Mutating a nanobody against ComEA

The target is competence protein ComEA from Endozoicomonas: MKKYFSTIALTSLLMFSAGSFANSKGETPVVNVNTATVQELDDKLIGVGKRTAEEIVKHRKEHGPFKNMDDLDQVKFIGEAFMKKNESRIIFEE

The starting binder is this nanobody, numbered sequentially along its chain: QVQLVESGGGLVQAGASLRLSCAASGSIGSISFLAWGWYRQAPGKQRELVAAIIGWVGDTNYADSVKGRFTISRDRAKNMVYLQMNSLKPEDTAVYYCNFKYRSGGELSESWGQGTQVTVSS

Structure prediction before any mutation:
Amino acid sequence: MKKYFSTIALTSLLMFSAGSFANSKGETPVVNVNTATVQELDDKLIGVGKRTAEEIVKHRKEHGPFKNMDDLDQVKFIGEAFMKKNESRIIFEE
Amino acid sequence: QVQLVESGGGLVQAGASLRLSCAASGSIGSISFLAWGWYRQAPGKQRELVAAIIGWVGDTNYADSVKGRFTISRDRAKNMVYLQMNSLKPEDTAVYYCNFKYRSGGELSESWGQGTQVTVSS
């Protein structure tokens, strides 16, 4: 049973292809997970409440800044659903 | 700057297999890769998407013409993406391009490889 999500993903790749990436200045809301406060993480990340936001801040304080999504995946309560909803919103440095 | 280098192309007979590889290098330390894709362009035709891996989760998508014959895969630790191409047909003859889409800082960007020729003779 095939789902049309394959067509959606192909369209998304095409939408990324032209020079539209150069127009991303401030258009896409992003959260820097290394500098954001608990409140910013709670407010700006989809499906993230105070408890998960606190775990993000705790992890970066205990283990140093996140370098990539694999580091972020190590945080308690973060998994595939979080990544699908939020990965395009996340940066690790300005 | 992410640089992409494809390899694995060549001339083969119909029914054969080839495996294409794409290596990403350069300033990768702070980059969030969002999509990995293989495109192809045959003479006189528009470049078309062949296969893609999307996001950290890695959902895969294929053009209808290659479903069941081609498999895309990646090695995130090595920053590699592969295209296993089985049961090749003359219609698969094209230049194959690797494309990575990524975010660096707050900016969305993409990189293309130089292309690798695949020629399938009948």
């Amino acid at each position: 049973m095939k789902k049309y999500f394959s067509t959606i993903a192909l369209t998304s790749l095409l939408m990324f292809s032209a020079g539209s990436f150069a127009n991303s200045k401030g258009e896409t809301p992003v959260v820097n997970v290394n500098t954001a406060t608990v409140q910013e993480l709670d407010d700006k990340l989809i499906g993230v409440g105070k408890r998960t936001a606190e775990e993000i801040v705790k992890h970066r304080k205990e283990h140093g800044p996140f370098k990539n999504m694999d580091d972020l995946d190590q945080v308690k309560f973060i998994g595939e659903a979080f990544m699908k909803k939020n990965e395009s919103r996340i940066i690790f440095e300005e | 700057q992410v640089q992409l280098v494809e390899s694995g192309g060549g001339l083969v007979q119909a029914g054969a297999s080839l495996r294409l590889s794409c290596a990403a290098s350069g300033s990768i330390g702070s980059i969030s890769f969002l999509a990995w894709g293989w495109y192809r362009q045959a003479p006189g035709k528009q470049r078309e998407l062949v296969a893609a891996i999307i996001g950290w989760v890695g959902d895969t998508n294929y053009a209808d013409s290659v479903k069941g014959r081609f498999t895309i895969s990646r090695d995130r630790a090595k920053n590699m993406v592969y295209l296993q191409m089985n049961s090749l047909k003359p219609e698969d003859t094209a230049v194959y391009y690797c494309n990575f889409k990524y975010r660096s800082g707050g900016e969305l960007s993409e990189s293309w490889g130089q292309g690798t020729q695949v020629t399938v003779s009948s």

Every structure and outcome described here comes from a computer prediction, and none has been measured.

1. If we introduce N61S+G106L, should we expect the binder to improve? Its Asn61, in CDR2, grazes target Phe5, Ser6 and Leu10, and its Gly106, in CDR3, grazes target Ile91. Yes, an improvement is expected, and this becomes the parent sequence. The binder shifts, leaving its Ser61 without a steady partner and its Leu106 lightly touching target Val30 and Ile91. Leucine may suit that hydrophobic patch, but the contacts are faint and neither mutation can be credited alone.

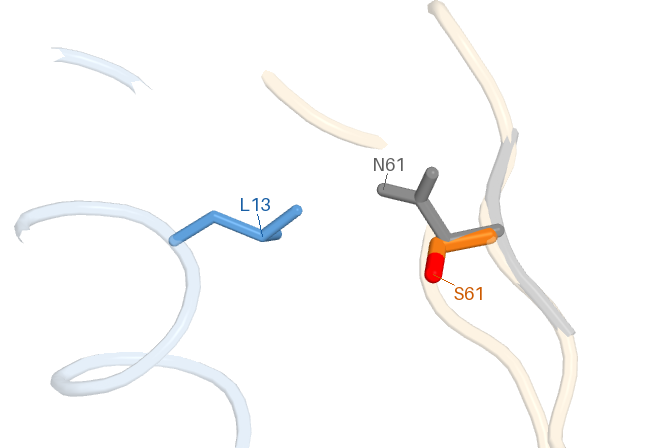
N61S near target Leu13, with the old side chain gray, the new one orange and the target blue. Each close-up shows one of several predicted models, with close polar atoms joined by dashes; the text follows the consensus of the predictions, so the two can differ.

2. Is W36M+L108Y predicted to be deleterious to binding? The binder's Trp36, in CDR1, has no lasting target contact, while its Leu108, in CDR3, rests on target Phe21. No, the pair is predicted to be neutral, and the parent sequence stays. Although the pose moves, binder Met36 remains out of contact and Tyr108 still lies against target Phe21. That aromatic ring seems to accept either leucine or another ring as a neighbor.

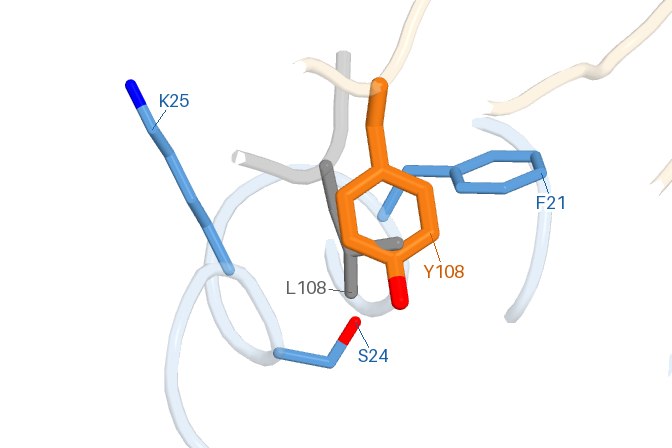
L108Y with target Phe21, Ser24 and Lys25.

3. Is the binder worse than the parent sequence after L106G+S109Y? Its Leu106 brushes target Val30 and Ile91, and its Ser109 brushes target Phe21. Yes, it is predicted to bind worse. In a shifted pose, binder Gly106 keeps only a faint touch on target Ile91, Tyr109 grazes target Leu13 and Phe16, and binder Leu108 gains packing against target Phe16. Losing the hydrophobic side chain at 106 is a plausible cost, though the tyrosine could also be responsible.

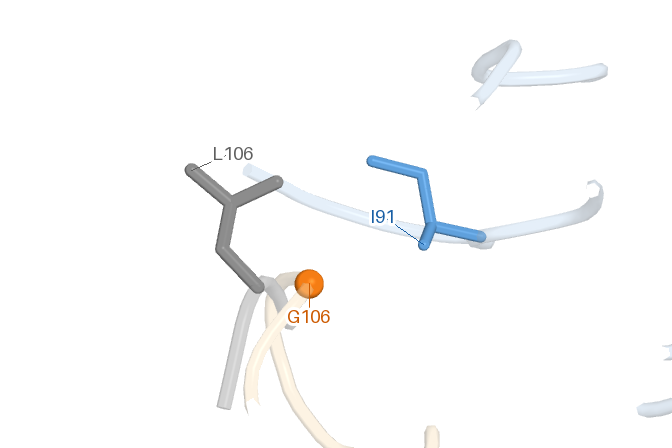
L106G beside target Ile91, with the old binder laid onto the new pose.

4. Should we expect a gain from D59G+Y102N? The binder's Asp59, in CDR2, forms a salt bridge with target Lys84, and its Tyr102, in CDR3, just reaches target Phe21. No, expect a decline. Neither replacement holds a contact, and as the binder moves, its Val57 gains target Met83 while its Lys101 loses target Phe21. The missing charge pair and the reduced packing on that ring may both contribute.

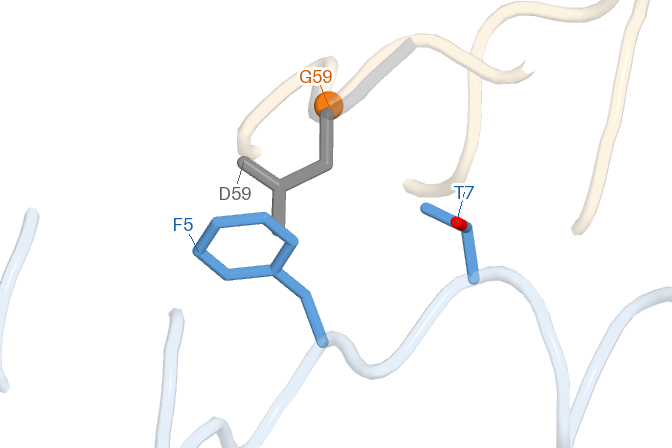
D59G with target Phe5 and Thr7, the old binder laid onto the new pose.

5. Is L34E+G105L expected to harm binding? The binder's Leu34, in CDR1, has no steady partner, and its Gly105, in CDR3, skims target Ile91, Glu93 and Glu94. Yes, it is predicted to be deleterious. Binder Leu105 now presses on target Glu93 and Glu94, while binder Glu34 finds no partner. The binder's Ser30 trades packing on target Glu93 for Phe92, and its Ser30 and Ser32 gain hydrogen bonds to the target backbone. These contacts do not readily explain the decline; perhaps a charge at 34 unsettles CDR1.

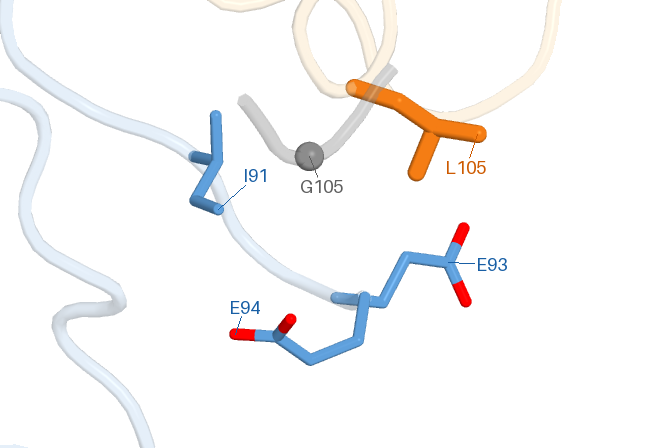
G105L with target Ile91, Glu93 and Glu94.

6. Does G55A+V57P+L108H leave a worse binder than the parent sequence? In CDR2, Gly55 grazes target Glu87 and Val57 sits against target Glu80 and Lys84; in CDR3, Leu108 leans on target Phe21. Yes, predicted binding is far worse. The binder cannot be placed reliably, so its new contacts are unknown. Alanine and proline both restrict the backbone and could distort CDR2, while histidine makes a hydrophobic contact position more polar.

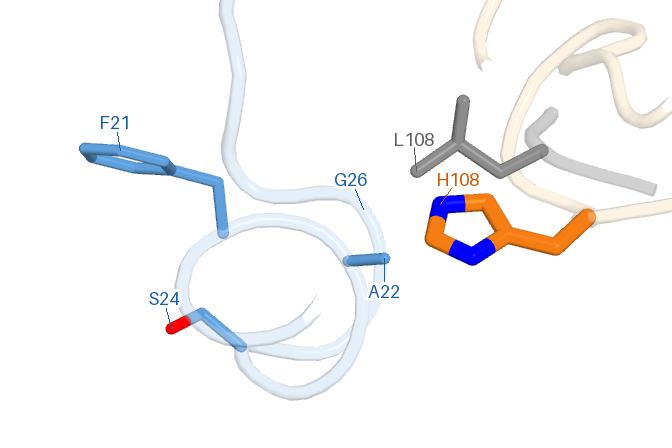
L108H with target Phe21, Ala22, Ser24 and Gly26.

7. Would W56Y+L108P improve the binder? Its Trp56, in CDR2, packs against target Met69, Asp73 and Met83, hydrogen-bonds to Asp70, and uses its backbone to bond to Glu87. Its Leu108 covers target Phe21. No, a decline is expected. Binder Tyr56 keeps those partners and adds a hydrogen bond to target Asp73, but binder Pro108 leaves the ring and only grazes target Ser24. Despite contacts gained elsewhere, the smaller aromatic surface at 56 or the lost packing at 108 may tip the balance.

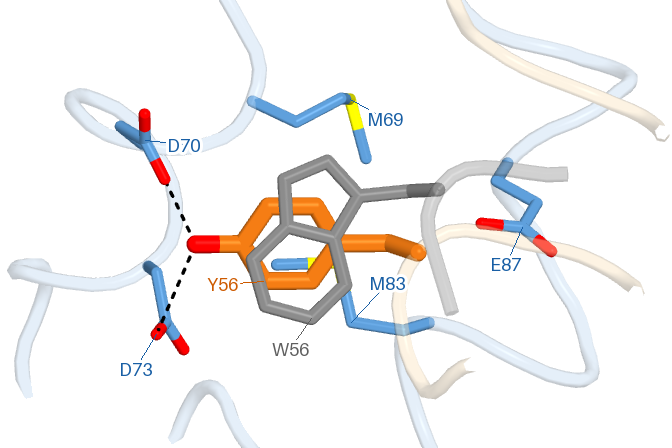
W56Y among target Met69, Asp70, Asp73, Met83 and Glu87.

8. Is V57H+K101W deleterious? The binder's Val57 lies against target Glu80 and Lys84, and its Lys101, in CDR3, lies along target Phe16 and Phe21. Yes, binding is predicted to suffer. No trustworthy pose emerges, so contacts cannot tell us why. Both replacements are bulkier, rigid rings, which may fit poorly where a compact valine and a flexible lysine sit.

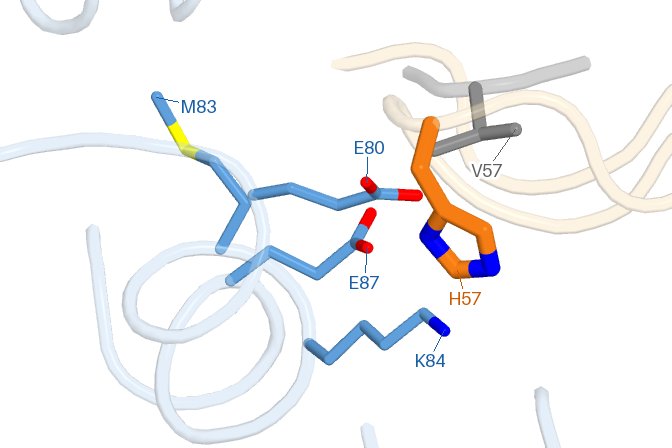
V57H with target Glu80, Met83, Lys84 and Glu87.

9. Is the binder worse off after D59W+E107Y? Its Asp59 pairs with the charge of target Lys84, and its Glu107, in CDR3, rests against target Lys25. Yes, it is expected to bind worse than the parent sequence. Binder Tyr107 keeps the lysine contact, and CDR3 gains backbone hydrogen bonds with target Asn23 and Gly26, but binder Trp59 has no stable partner. Removing acids from beside target lysines may cost more than the new bonds return.

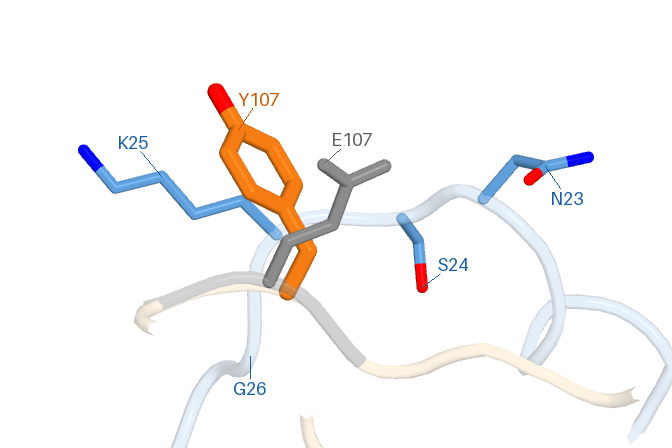
E107Y with target Asn23, Ser24, Lys25 and Gly26.

10. If we make G29E+W56K, should the binder improve? Its Gly29, in CDR1, just reaches target Lys67, while its Trp56 nestles among target Met69, Asp70, Asp73 and Met83. No, expect a large decline. The variant has no dependable pose. Lysine might seem a match for those aspartates, but it cannot offer the methionines a broad ring. That is a likely cause, although the new glutamate is not tested separately.

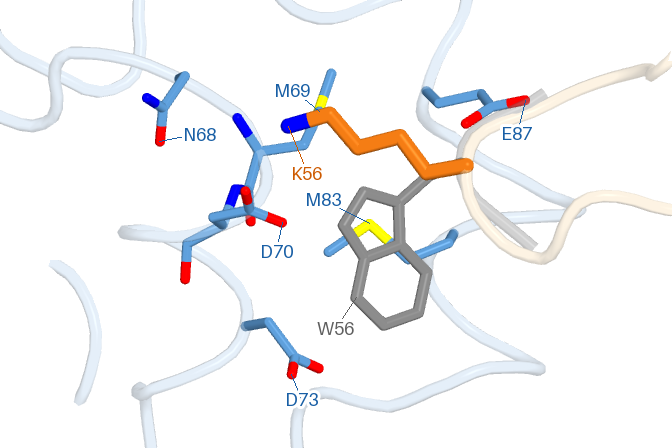
W56K laid onto the earlier pose, with target Met69, Asp70, Asp73 and Met83.

11. Is V57H+K101I expected to be harmful to binding? Again, binder Val57 meets target Glu80 and Lys84, and binder Lys101 meets target Phe16 and Phe21. Yes, it is predicted to be harmful. His57 keeps the valine's partners, but the binder shifts and its Ile101 settles on target Leu10 and Thr11. Leaving the phenylalanines may be costly, though the histidine shared with trial 8 could explain both declines.

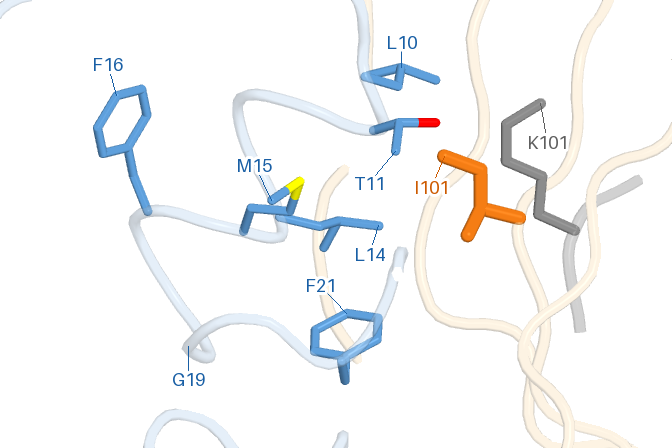
K101I with target Leu10, Thr11, Phe16 and Phe21.

12. Is S30G+V57L+E110L predicted to bind worse than the parent sequence? In CDR1, Ser30 packs against and hydrogen-bonds to target Glu93; binder Val57 contacts target Glu80 and Lys84, and binder Glu110 skims target Phe21. Yes, modelled binding is worse. The binder's Gly30 makes only glancing contacts, its Leu110 has no steady ones, and its Leu57 keeps the valine's partners. In the altered pose, binder Asp59 loses its salt bridge and binder Leu108 comes off target Phe21, so the cost may be spread across all the loops.

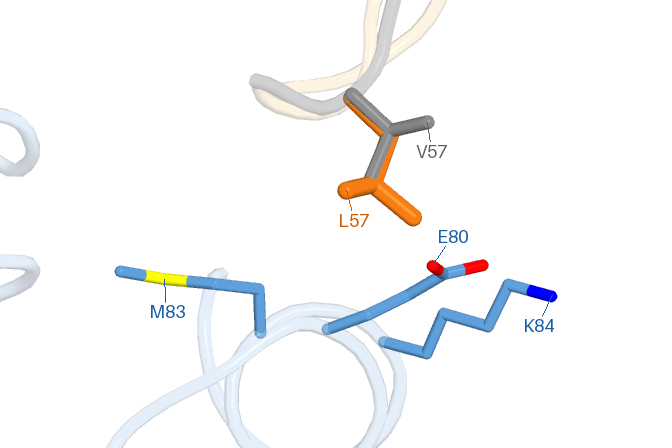
V57L with target Glu80, Met83 and Lys84.

13. Should we expect Y102L+S109T to help? The binder's Tyr102 and Ser109, both in CDR3, touch target Phe21 only lightly. No, expect no meaningful change, and the parent sequence is retained. The pose shifts and neither new residue keeps a steady contact, which suggests that those light touches contribute little.

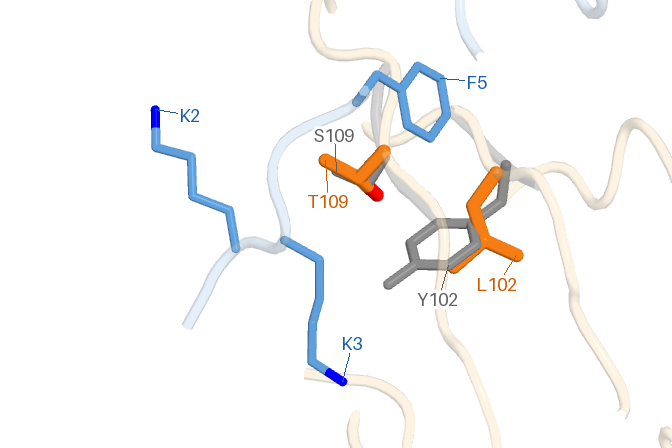
Y102L+S109T with target Lys2, Lys3 and Phe5, the old binder laid onto the new pose.

14. Is V57K+L108S expected to be deleterious to binding? The binder's Val57 sits on target Glu80 and Lys84, and its Leu108 on target Phe21. Yes, the predicted damage is severe. No reliable placement is found. A lysine at 57 could be repelled by target Lys84 despite the nearby glutamate, and serine offers little surface to an aromatic ring, so either mutation could be at fault.

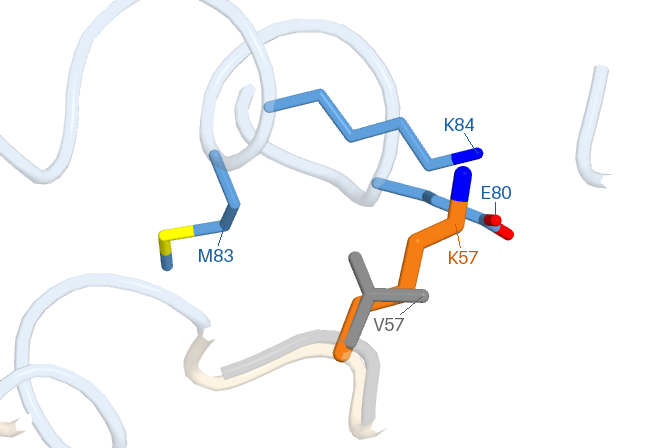
V57K laid onto the earlier pose, with target Glu80, Met83 and Lys84.

15. Is the binder worse than the parent sequence after G29S+L34F+L108Y? Its Gly29 grazes target Lys67, its Leu34 has no steady partner, and its Leu108 rests on target Phe21. No, it is predicted to bind better, and it becomes the parent sequence. The binder resettles with its Phe33 and Tyr108 against target Phe16, which its Phe34 also brushes. Binder Ser32 gains packing on target Phe92 and a hydrogen bond to the backbone of target Ile90, while binder Ser29 is unengaged and Lys101 leaves target Phe21. Since L108Y belongs to a neutral pair in trial 2, the CDR1 mutations may matter, perhaps by helping aromatic rings gather.

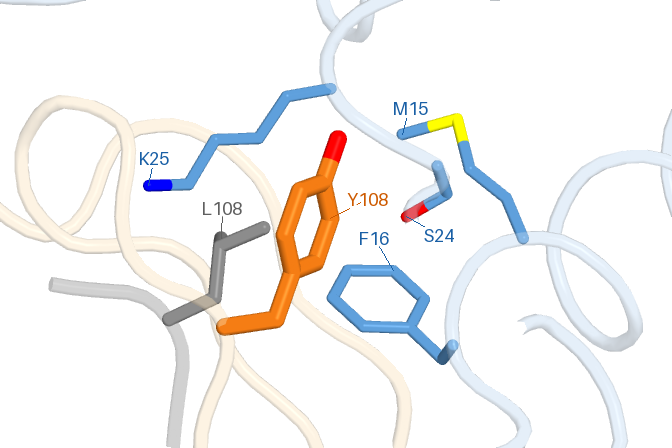
L108Y with target Met15, Phe16, Ser24 and Lys25, the old binder laid onto the new pose.

16. If we introduce S30L+S104R, should we expect an improvement? Binder Ser30 shares a backbone hydrogen bond with target Lys67 and both packs against and bonds to target Glu93, which Ser104 in CDR3 grazes. Yes, a large improvement is expected, and this becomes the parent sequence. Binder Leu30 gives up the bond to target Glu93, keeps the backbone bond, and packs against target Lys67 and Glu93. Binder Arg104 still only skims the glutamate. Elsewhere, binder Val57 trades target Glu80 for packing and a backbone bond with Glu87, and contacts with target Phe5 fall away. Leucine may suit the carbon stems of its charged neighbors, and arginine may add attraction, but their effects are not separated.

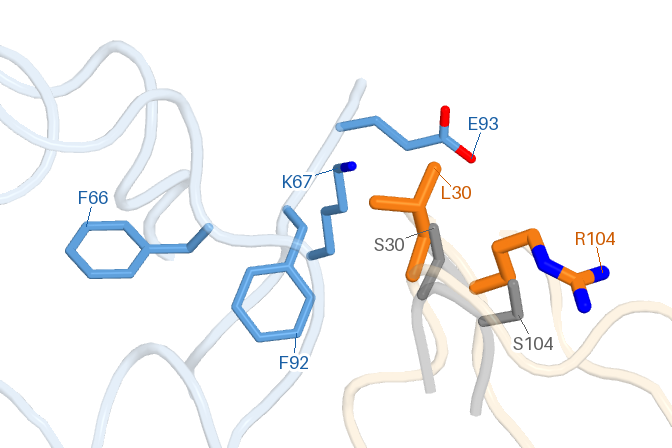
S30L+S104R with target Phe66, Lys67, Phe92 and Glu93.

17. Is F33V+F34Y+S61T expected to damage binding? The binder's Phe33 lies on target Glu87 and Ser88, while its Phe34 and Ser61 now lack steady contacts. Yes, it is predicted to be strongly deleterious. Binder Val33 only brushes target Glu87, and binder Ser32 loses target Ile90 and Phe92 as the pose moves. Binder Tyr34 reaches target Phe21 and binder Arg104 forms a salt bridge with target Glu93, yet these gains apparently cannot replace CDR1's lost grip.

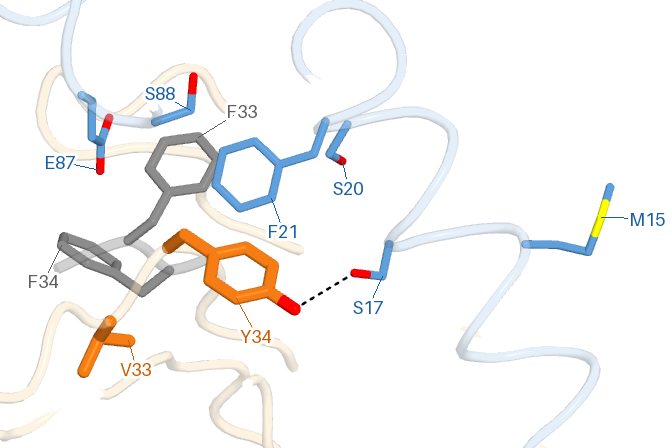
F33V+F34Y with target Phe21, Glu87 and Ser88.

18. Is S32M+S61T worse than the parent sequence? Binder Ser32 bonds to the backbone of target Ile90 and sits against Phe92, while binder Ser61 has no regular partner. Yes, it is predicted to bind far worse. Binder Met32 packs among target Met69, Glu87, Ile90 and Phe92 but lacks the hydrogen bond; binder Phe33 loses target Glu87 and Ser88, and binder Val57 loses target Met83. The longer side chain may wedge CDR1 out of place. Binder Thr61 makes no steady contact, but it also appears in trial 17 and cannot be ruled out.

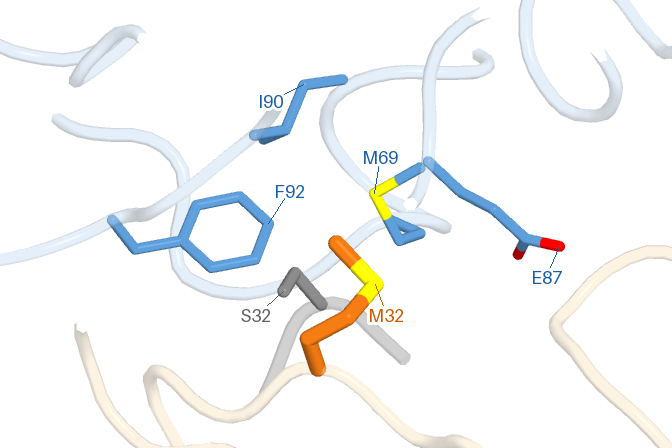
S32M with target Met69, Glu87, Ile90 and Phe92, the old binder laid onto the new pose.

19. Would we expect A52S+E110P to improve the binder? Neither its Ala52, in CDR2, nor its Glu110, in CDR3, steadily touches the target. No, expect a steep decline. The replacements also stay out of contact, yet binder Val57 loses its packing and backbone bond with target Glu87. The effect is probably indirect, through a change in loop shape.

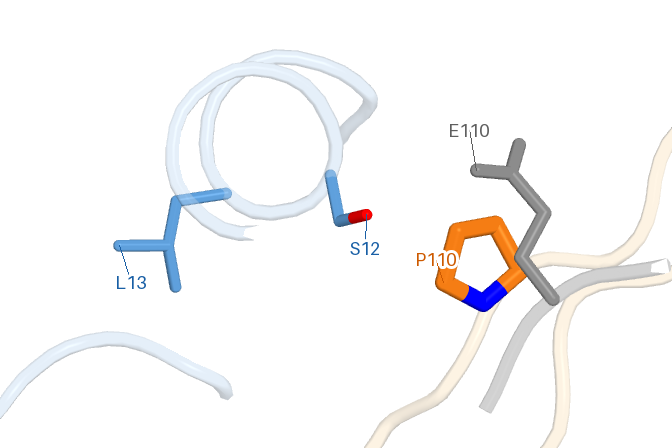
E110P with target Ser12 and Leu13.

The best design overall comes from trial 16 and carries G29S+S30L+L34F+N61S+S104R+G106L+L108Y. It is predicted to bind far better than the start, with a confidently modelled interface.

Its sequence is: QVQLVESGGGLVQAGASLRLSCAASGSISLISFFAWGWYRQAPGKQRELVAAIIGWVGDTSYADSVKGRFTISRDRAKNMVYLQMNSLKPEDTAVYYCNFKYRRGLEYSESWGQGTQVTVSS

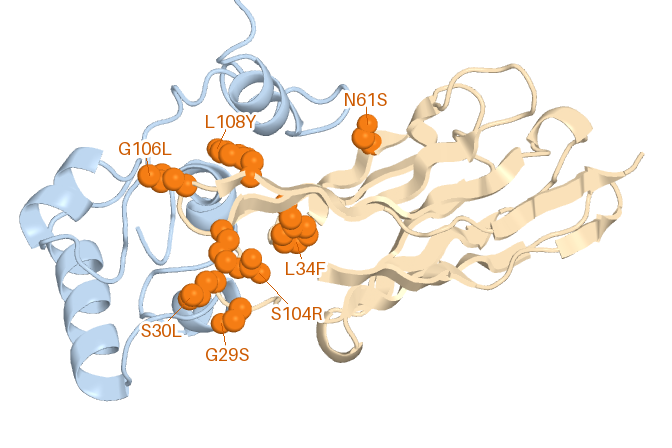
The final complex, with the target pale blue, the binder pale orange and side chains that differ from the start as orange spheres.

What, then, does this target want from a binder? In CDR1, the predictions favor leucine at 30 against target Lys67 and Glu93, a small hydrogen-bonding serine at 32 for the backbone of target Ile90, and phenylalanine at 33 over target Glu87 and Ser88. In CDR2, they favor tryptophan at 56, packed against target Met69 and Met83 and bonded to Asp70, and a compact valine at 57 against target Met83, Lys84 and Glu87. Variants that replace binder Asp59 are predicted to fare worse, although its salt bridge is not among the final contacts.

In CDR3, the favored design has Lys101 along target Phe16, Arg103 bonding to the backbone of target Ser88 and Ile90, and a hydrophobic Leu106 on target Ile91. Either leucine or tyrosine at binder position 108 can cover target Phe21.

The predictions disfavor designs with proline at binder positions 57, 108 or 110, lysine at 56 or 57, more bulk at 32 or 57, or less at 33. Because the mutations come in groups, these preferences are inferences. Across them, added contacts seldom improve predicted binding when they displace the packing and backbone hydrogen bonds that seat CDR1 and CDR2.